# Substitutions in an antibody Fv against a MazG-like domain

The starting design is an antibody Fv modelled against a largely helical face of an NTP pyrophosphohydrolase MazG-like domain-containing protein, with both its heavy chain (HC) and light chain (LC) in contact.

Target sequence: MTIRELQEQIRRTYLERDAQRGLERTFLWFVEEVGELARLVKSDGRDPAALQQEFSDVLAWLLSVANLLGVDVETAAHRYANGCPKCQSSPCRCPMR

Starting design: VH: QVQLQESGPGLVKPSETLSLTCTVSGFSVSLYDLHWVRQAPGKGLEWLGVIYPAGLTFYNTPFTSRLTISVDTSKNQFSLKLSSVTAADTAVYYCARENFYAFDHWGQGTLVTVSS VL: EIVLTQSPDFQSVTPKEKVTITCRASQSTNYDPHWYQQKPDQSPKLLIKHTSELQSGIPSRFSGSGSGTDFTLTINSLEAEDAATYYCQQGGFGSSTFGQGTKLEIK

Numbering runs sequentially along each chain rather than following an antibody scheme, and residues without an HC or LC label belong to the target.

CDR-H3 lies across the target's first helix and the loop formed by G70, V71 and D72. HC N99 hydrogen-bonds to R11, HC F100 sits among R4, Q7, E8, R11 and D72, and HC Y101 reaches D72 and T75. CDR-H1 covers R11, L15 and E16, while CDR-H2 meets a hydrophobic patch of L23, L68 and L69. The light chain adds contacts with R4, G70, V71 and the helix carrying T75, H78 and R79.

However plausible they look, all structures and binding effects here are predictions, not measurements.

## 1. LC D32→G

Substituting LC D32→G in CDR-L1 gives a large predicted loss against the starting design. The aspartate only grazes H78, yet with glycine the Fv cannot be placed reliably on the target. So slight a contact does not explain the result, though glycine's flexibility may unsettle the loop. The starting design remains the running best.

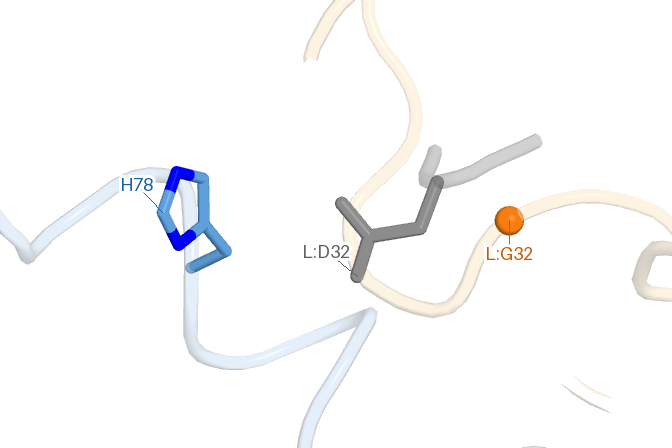
LC D32→G near target H78, with the old side chain in gray, the new residue in orange and the target in blue. These views use one predicted model apiece and draw its polar contacts as dashes; the text follows the consensus of the predictions, so the two can differ.

## 2. LC F93→W

With LC F93→W in CDR-L3, the modelled interface improves. Phenylalanine rests against G70 and V71; tryptophan keeps the V71 contact and adds a hydrogen bond to the backbone of L69. The indole NH is a donor that phenylalanine lacks, so the benefit plausibly comes from combining aromatic packing with a polar anchor. This variant becomes the running best, and LC W93 is carried forward.

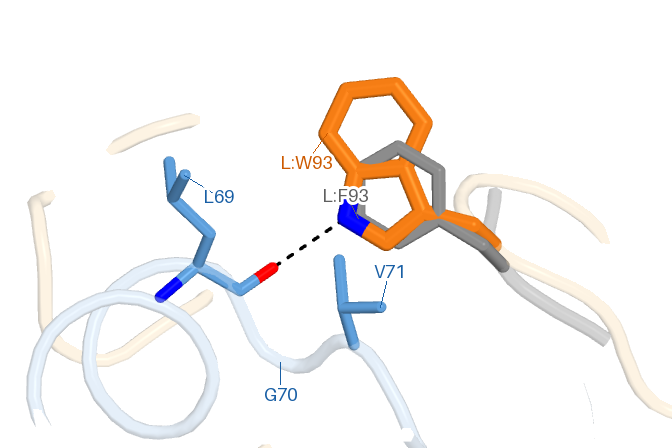
LC F93→W beside target L69, G70 and V71.

## 3. HC F100→Y

HC F100→Y in CDR-H3 is predicted to impair binding severely. In the running best, the ring touches R4, Q7, E8 and D72. Tyrosine retains all of these and even adds hydrogen bonds to the backbone of Q7 and E8, so the contacts do not account for the loss. Burying a hydroxyl against the helix may cost more than those bonds return. HC F100 stays.

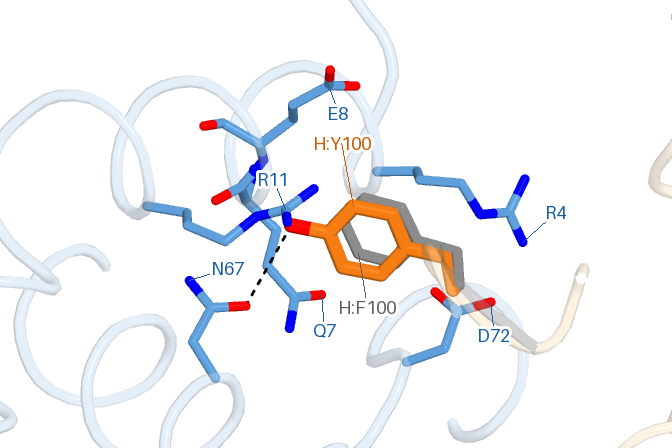
HC F100→Y among target R4, Q7, E8, R11, N67 and D72.

## 4. LC H50→E

In CDR-L2, LC H50→E is predicted to destabilize the complex greatly. Histidine lies against R4, whereas the glutamate variant has no dependable binding mode. An acid near an arginine looks attractive on paper, but LC E53 already pairs with R4 in the starting model, and D72 is nearby. Extra negative charge may be a poor trade for the flat imidazole ring, which is retained.

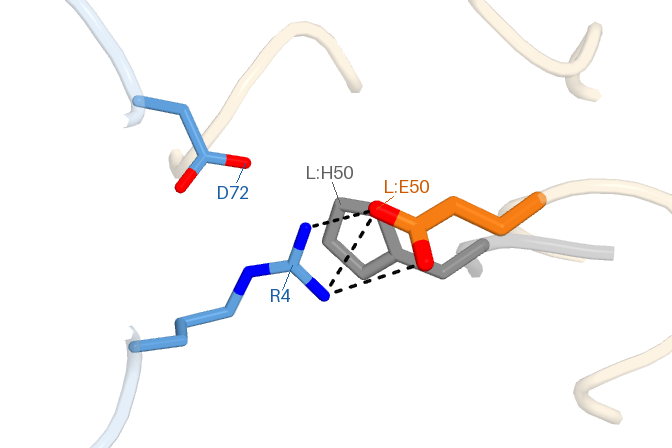
LC H50→E with target R4 and D72.

## 5. HC P53→Y

The modelled interface deteriorates with HC P53→Y in CDR-H2. Both residues touch L68, but other contacts disappear: HC Y32 leaves R11, HC Y52 leaves L69, and HC A54 leaves L23. A reasonable reading is that the bulky ring shifts the surrounding loops off their seats. The running best is unchanged.

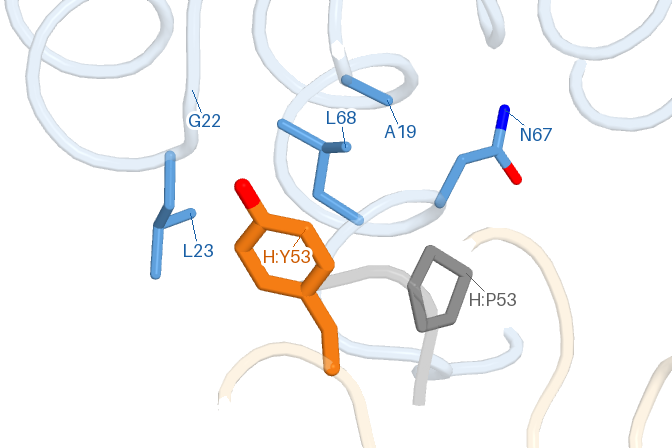
HC P53→Y near target A19, G22, L23, N67 and L68.

## 6. HC F100→S

HC F100→S brings a large predicted loss. The phenyl ring spans R4, Q7, E8 and D72, and with serine no trustworthy arrangement of the complex emerges. Although these target residues are polar, their methylene groups offer nonpolar surface, which serine is probably too short and polar to cover. The substitution is dropped.

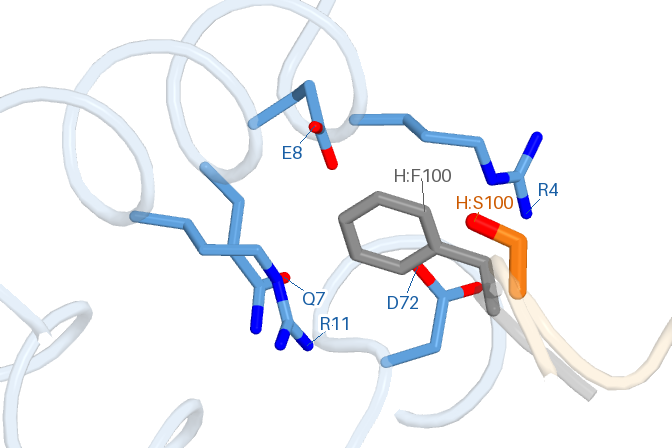
HC F100→S with target R4, Q7, E8, R11 and D72.

## 7. LC W93→S

Under LC W93→S, the modelled interface deteriorates sharply. Tryptophan supplies the hydrogen bond to the L69 backbone and the contact with V71, while the serine variant's position on the target is uncertain. Serine can also donate a hydrogen bond, but it presumably lacks the reach and surface area needed here. LC W93 remains.

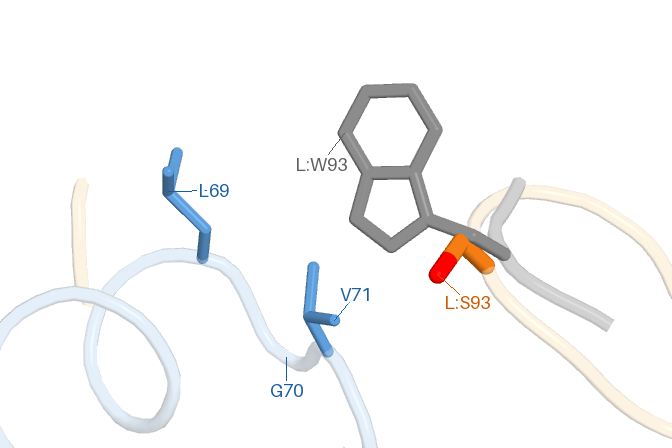
LC W93→S, overlaid on the earlier design's pose, beside target L69, G70 and V71.

## 8. HC Y101→W

The CDR-H3 substitution HC Y101→W is predicted to destabilize the complex severely. Tyrosine lies along D72 and T75 and hydrogen-bonds to the D72 backbone. The tryptophan variant cannot be docked with any certainty, perhaps because the wider indole fits poorly and cannot put its donor where the hydroxyl sits. The running best keeps HC Y101.

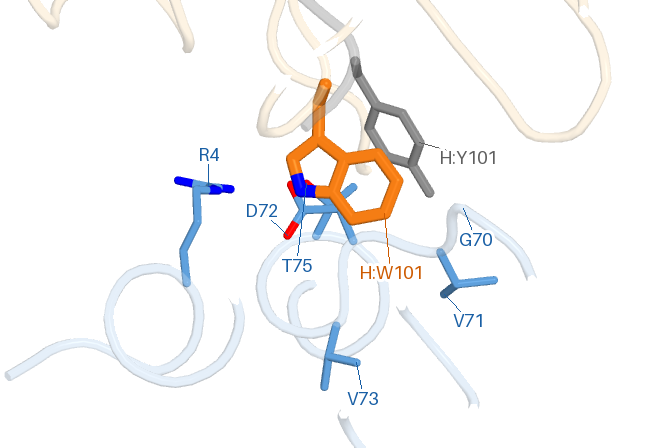
HC Y101→W, superimposed on the earlier design's pose, with target R4, G70, V71, D72, V73 and T75.

## 9. HC Y52→W

A large predicted loss follows from HC Y52→W in CDR-H2. Tyrosine covers L69 and G70, but tryptophan leaves the binding geometry unresolved. Because G70 has no side chain, a ring can approach the backbone closely there, and such a fit may leave little room for a larger one. The substitution is not kept.

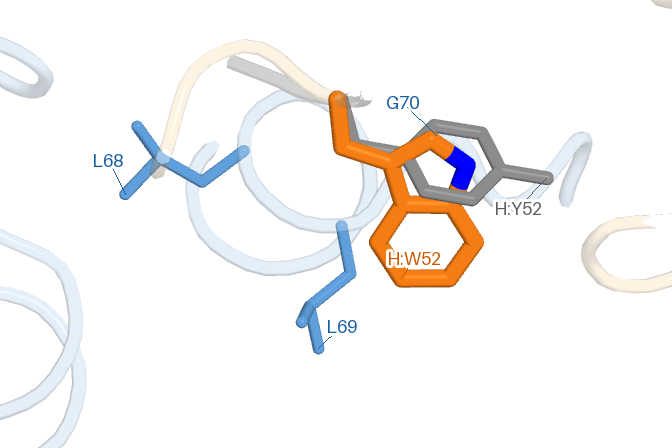
HC Y52→W, laid onto the earlier design's pose, near target L68, L69 and G70.

## 10. HC A54→Y

HC A54→Y, also in CDR-H2, is predicted to impair binding. Alanine nestles against L23 and L68 and makes a backbone-to-backbone hydrogen bond with L68. Tyrosine touches both leucines and reaches G22, but that bond is gone. HC Y52 also loses L69 and G70, and HC Y32 loses R11. The larger side chain seems to prop the loop away from the target, and alanine stays.

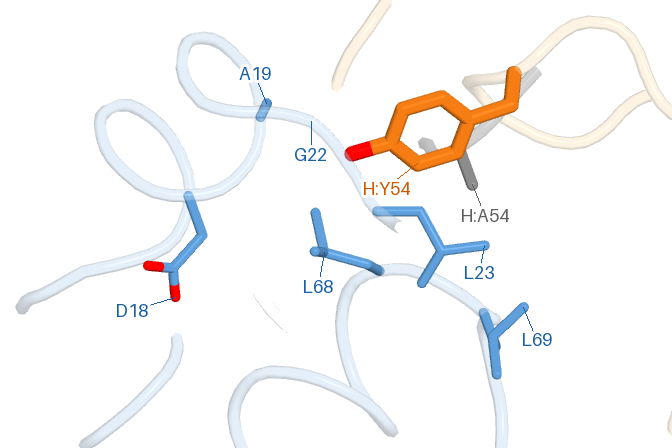
HC A54→Y among target D18, A19, G22, L23, L68 and L69.

## 11. HC F100→P

With HC F100→P, the modelled interface deteriorates drastically. In place of phenylalanine's contacts with R4, Q7, E8 and D72, there is no reliable complex to inspect. Proline is nonpolar, but it cannot project as far as a phenyl ring, and its constrained backbone may reshape CDR-H3. The running best stands.

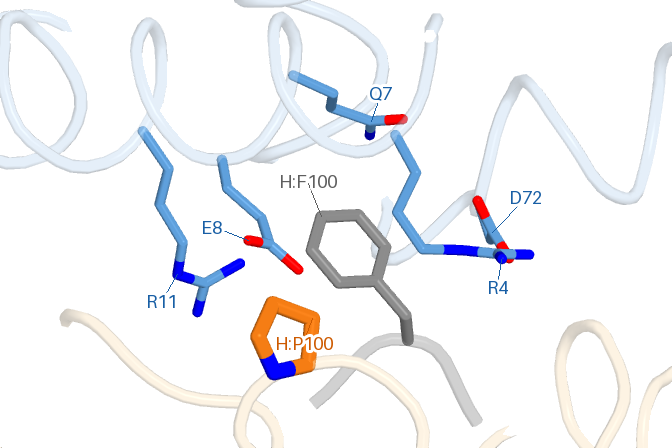
HC F100→P beside target R4, Q7, E8, R11 and D72.

## 12. HC Y101→Q

HC Y101→Q yields a predicted loss. Glutamine only brushes D72 and T75 and lacks tyrosine's hydrogen bond to the D72 backbone. The bond from the LC N30 backbone to H78 disappears too. A flexible amide apparently cannot stand in for a ring that both fills this space and positions a hydroxyl, so tyrosine is retained.

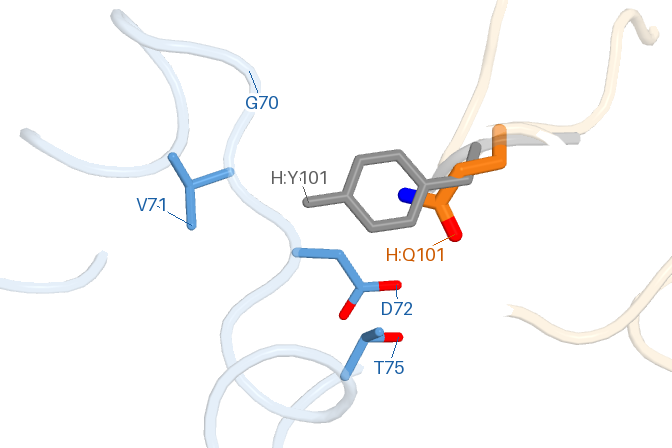
HC Y101→Q with target G70, V71, D72 and T75.

## 13. LC Y31→W

LC Y31→W in CDR-L1 leaves predicted binding about the same. Either ring leans on T75, and the larger one finds no new partner. The position seems to accommodate extra aromatic bulk without making use of it. The running best continues with LC Y31.

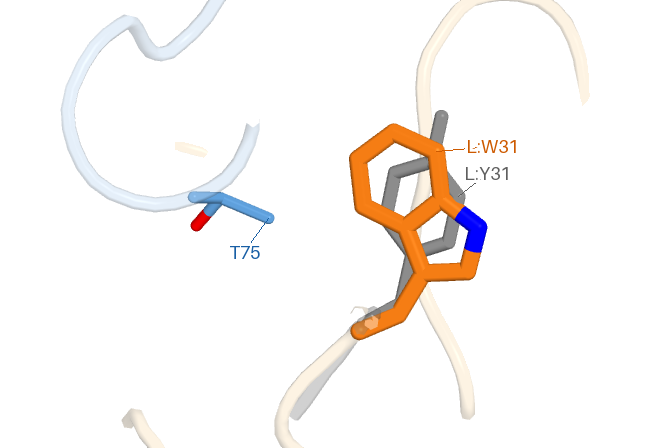
LC Y31→W next to target T75.

## 14. HC P53→V

HC P53→V is predicted to stabilize the complex. Valine touches L68 as proline does, and HC Y32 loses its contact with R11, so the contacts alone do not explain the gain. A compact, branched side chain may suit the leucine patch, or free the backbone from proline's constraint, without the bulk of tyrosine in trial 5. HC V53 joins LC W93 in the new running best.

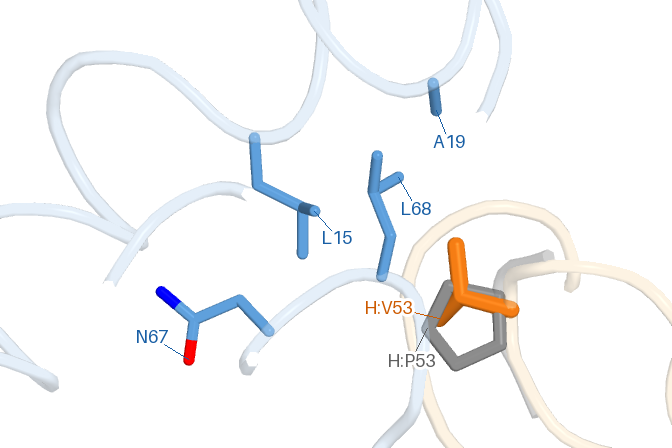
HC P53→V near target L15, A19, N67 and L68.

## 15. LC N30→G

The modelled interface holds roughly steady with LC N30→G in CDR-L1. Glycine gives up asparagine's packing against H78 and R79 but preserves the hydrogen bond from its own backbone to H78. Elsewhere, HC V53 picks up L15. The asparagine side chain may contribute little, or the new contact may offset its removal. LC N30 stays in the running best.

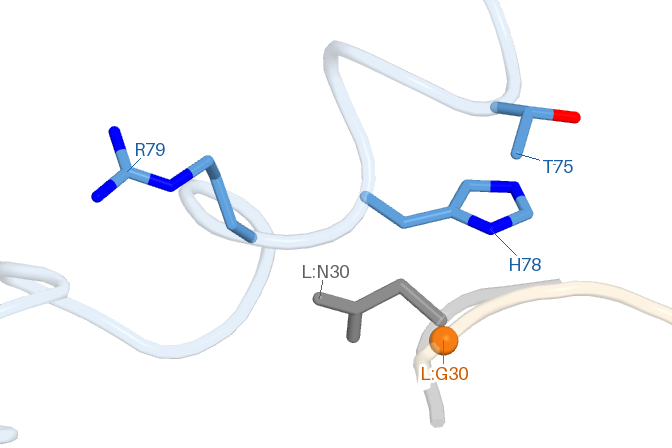
LC N30→G alongside target T75, H78 and R79.

## 16. HC A54→H

Substituting HC A54→H is predicted to impair binding greatly. Alanine fits against L23 and L68 with its backbone bonded to that of L68, whereas the histidine variant has no convincing placement. Together with trial 10, this suggests that a ring obstructs the close approach of the two backbones. HC A54 is kept.

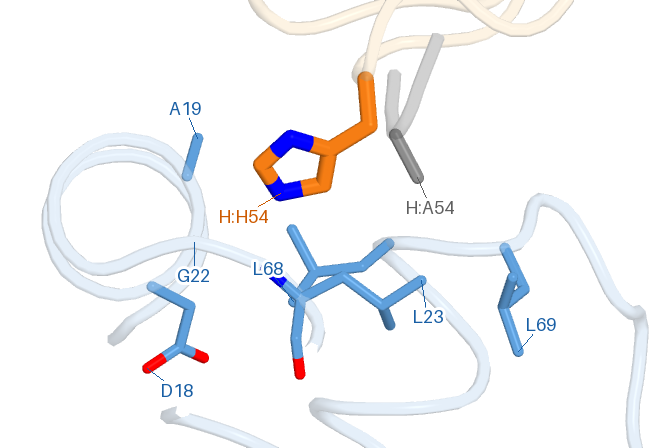
HC A54→H with target D18, A19, G22, L23, L68 and L69.

## 17. HC F100→N

For HC F100→N, the predicted loss is large. Phenylalanine in the running best contacts R4, Q7, E8, R11 and D72, but asparagine reaches only E8. HC N99 loses its hydrogen bond to R11, and HC Y101 gains R4 while losing T75 and its bond to the D72 backbone. The phenyl ring, which stays, appears to seat its CDR-H3 neighbours as well as itself.

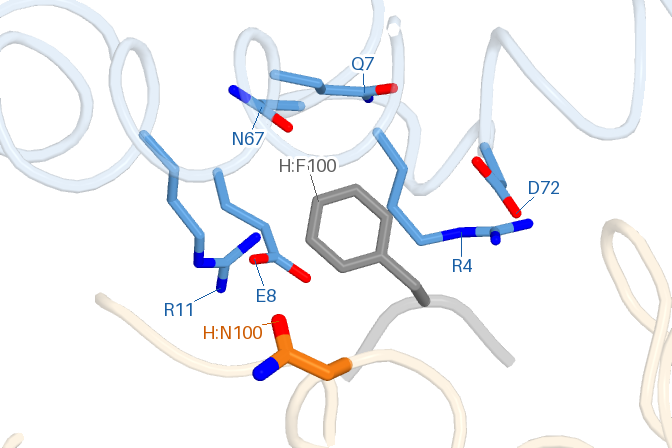
HC F100→N among target R4, Q7, E8, R11, N67 and D72.

## 18. HC N99→Y

HC N99→Y in CDR-H3 produces a predicted gain. Asparagine's hydrogen bond to R11 gives way to tyrosine packing against E8 and R11. Meanwhile, the HC L31 backbone forms a hydrogen bond to R11, and HC Y32 regains contact with it. Aromatic rings pack well against arginine, so the benefit may come from enclosing R11 more fully while still giving it a polar partner. This variant becomes the running best.

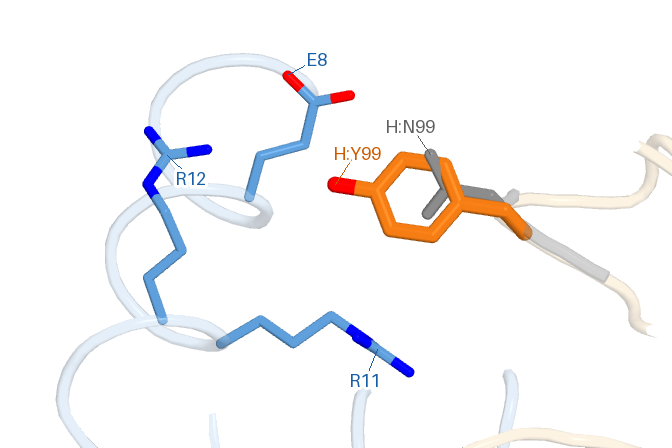
HC N99→Y beside target E8, R11 and R12.

## The overall best and what this target wants

The overall best carries LC F93→W, HC P53→V and HC N99→Y. It shows a large predicted gain over the starting design, and its interface is modelled with confidence.

Final design: VH: QVQLQESGPGLVKPSETLSLTCTVSGFSVSLYDLHWVRQAPGKGLEWLGVIYVAGLTFYNTPFTSRLTISVDTSKNQFSLKLSSVTAADTAVYYCAREYFYAFDHWGQGTLVTVSS VL: EIVLTQSPDFQSVTPKEKVTITCRASQSTNYDPHWYQQKPDQSPKLLIKHTSELQSGIPSRFSGSGSGTDFTLTINSLEAEDAATYYCQQGGWGSSTFGQGTKLEIK

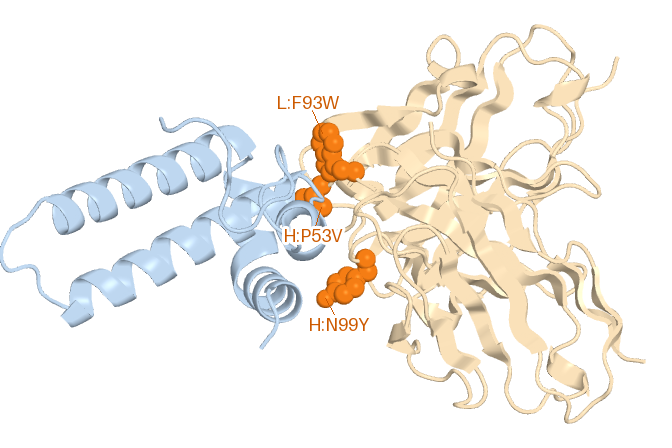
The whole final complex, with the target in pale blue, the binder in pale orange and side chains that differ from the start as orange spheres.

The predictions favor an aromatic CDR-H3, with tyrosine at HC 99 against E8 and R11, phenylalanine at HC 100 between the first helix and D72, and tyrosine at HC 101 bonded to the D72 backbone. HC 100 is especially demanding, since every replacement tried, even tyrosine, brings a large predicted loss.

Around L69, G70 and V71, the models prefer tryptophan at LC 93, which offers both a ring and a hydrogen-bond donor, and tyrosine at HC 52. The neighbouring leucine patch favors compact nonpolar residues: valine at HC 53 and alanine at HC 54, where the backbone bonds to L68. LC D32 and LC H50 are favored over the replacements tried despite their modest contacts, while LC 30 tolerates glycine and LC 31 tryptophan.

The predictions argue against bulky aromatics at HC 53 and HC 54, tryptophan at HC 52 or HC 101, glycine at LC 32, glutamate at LC 50, and trading the central aromatic rings for smaller polar side chains.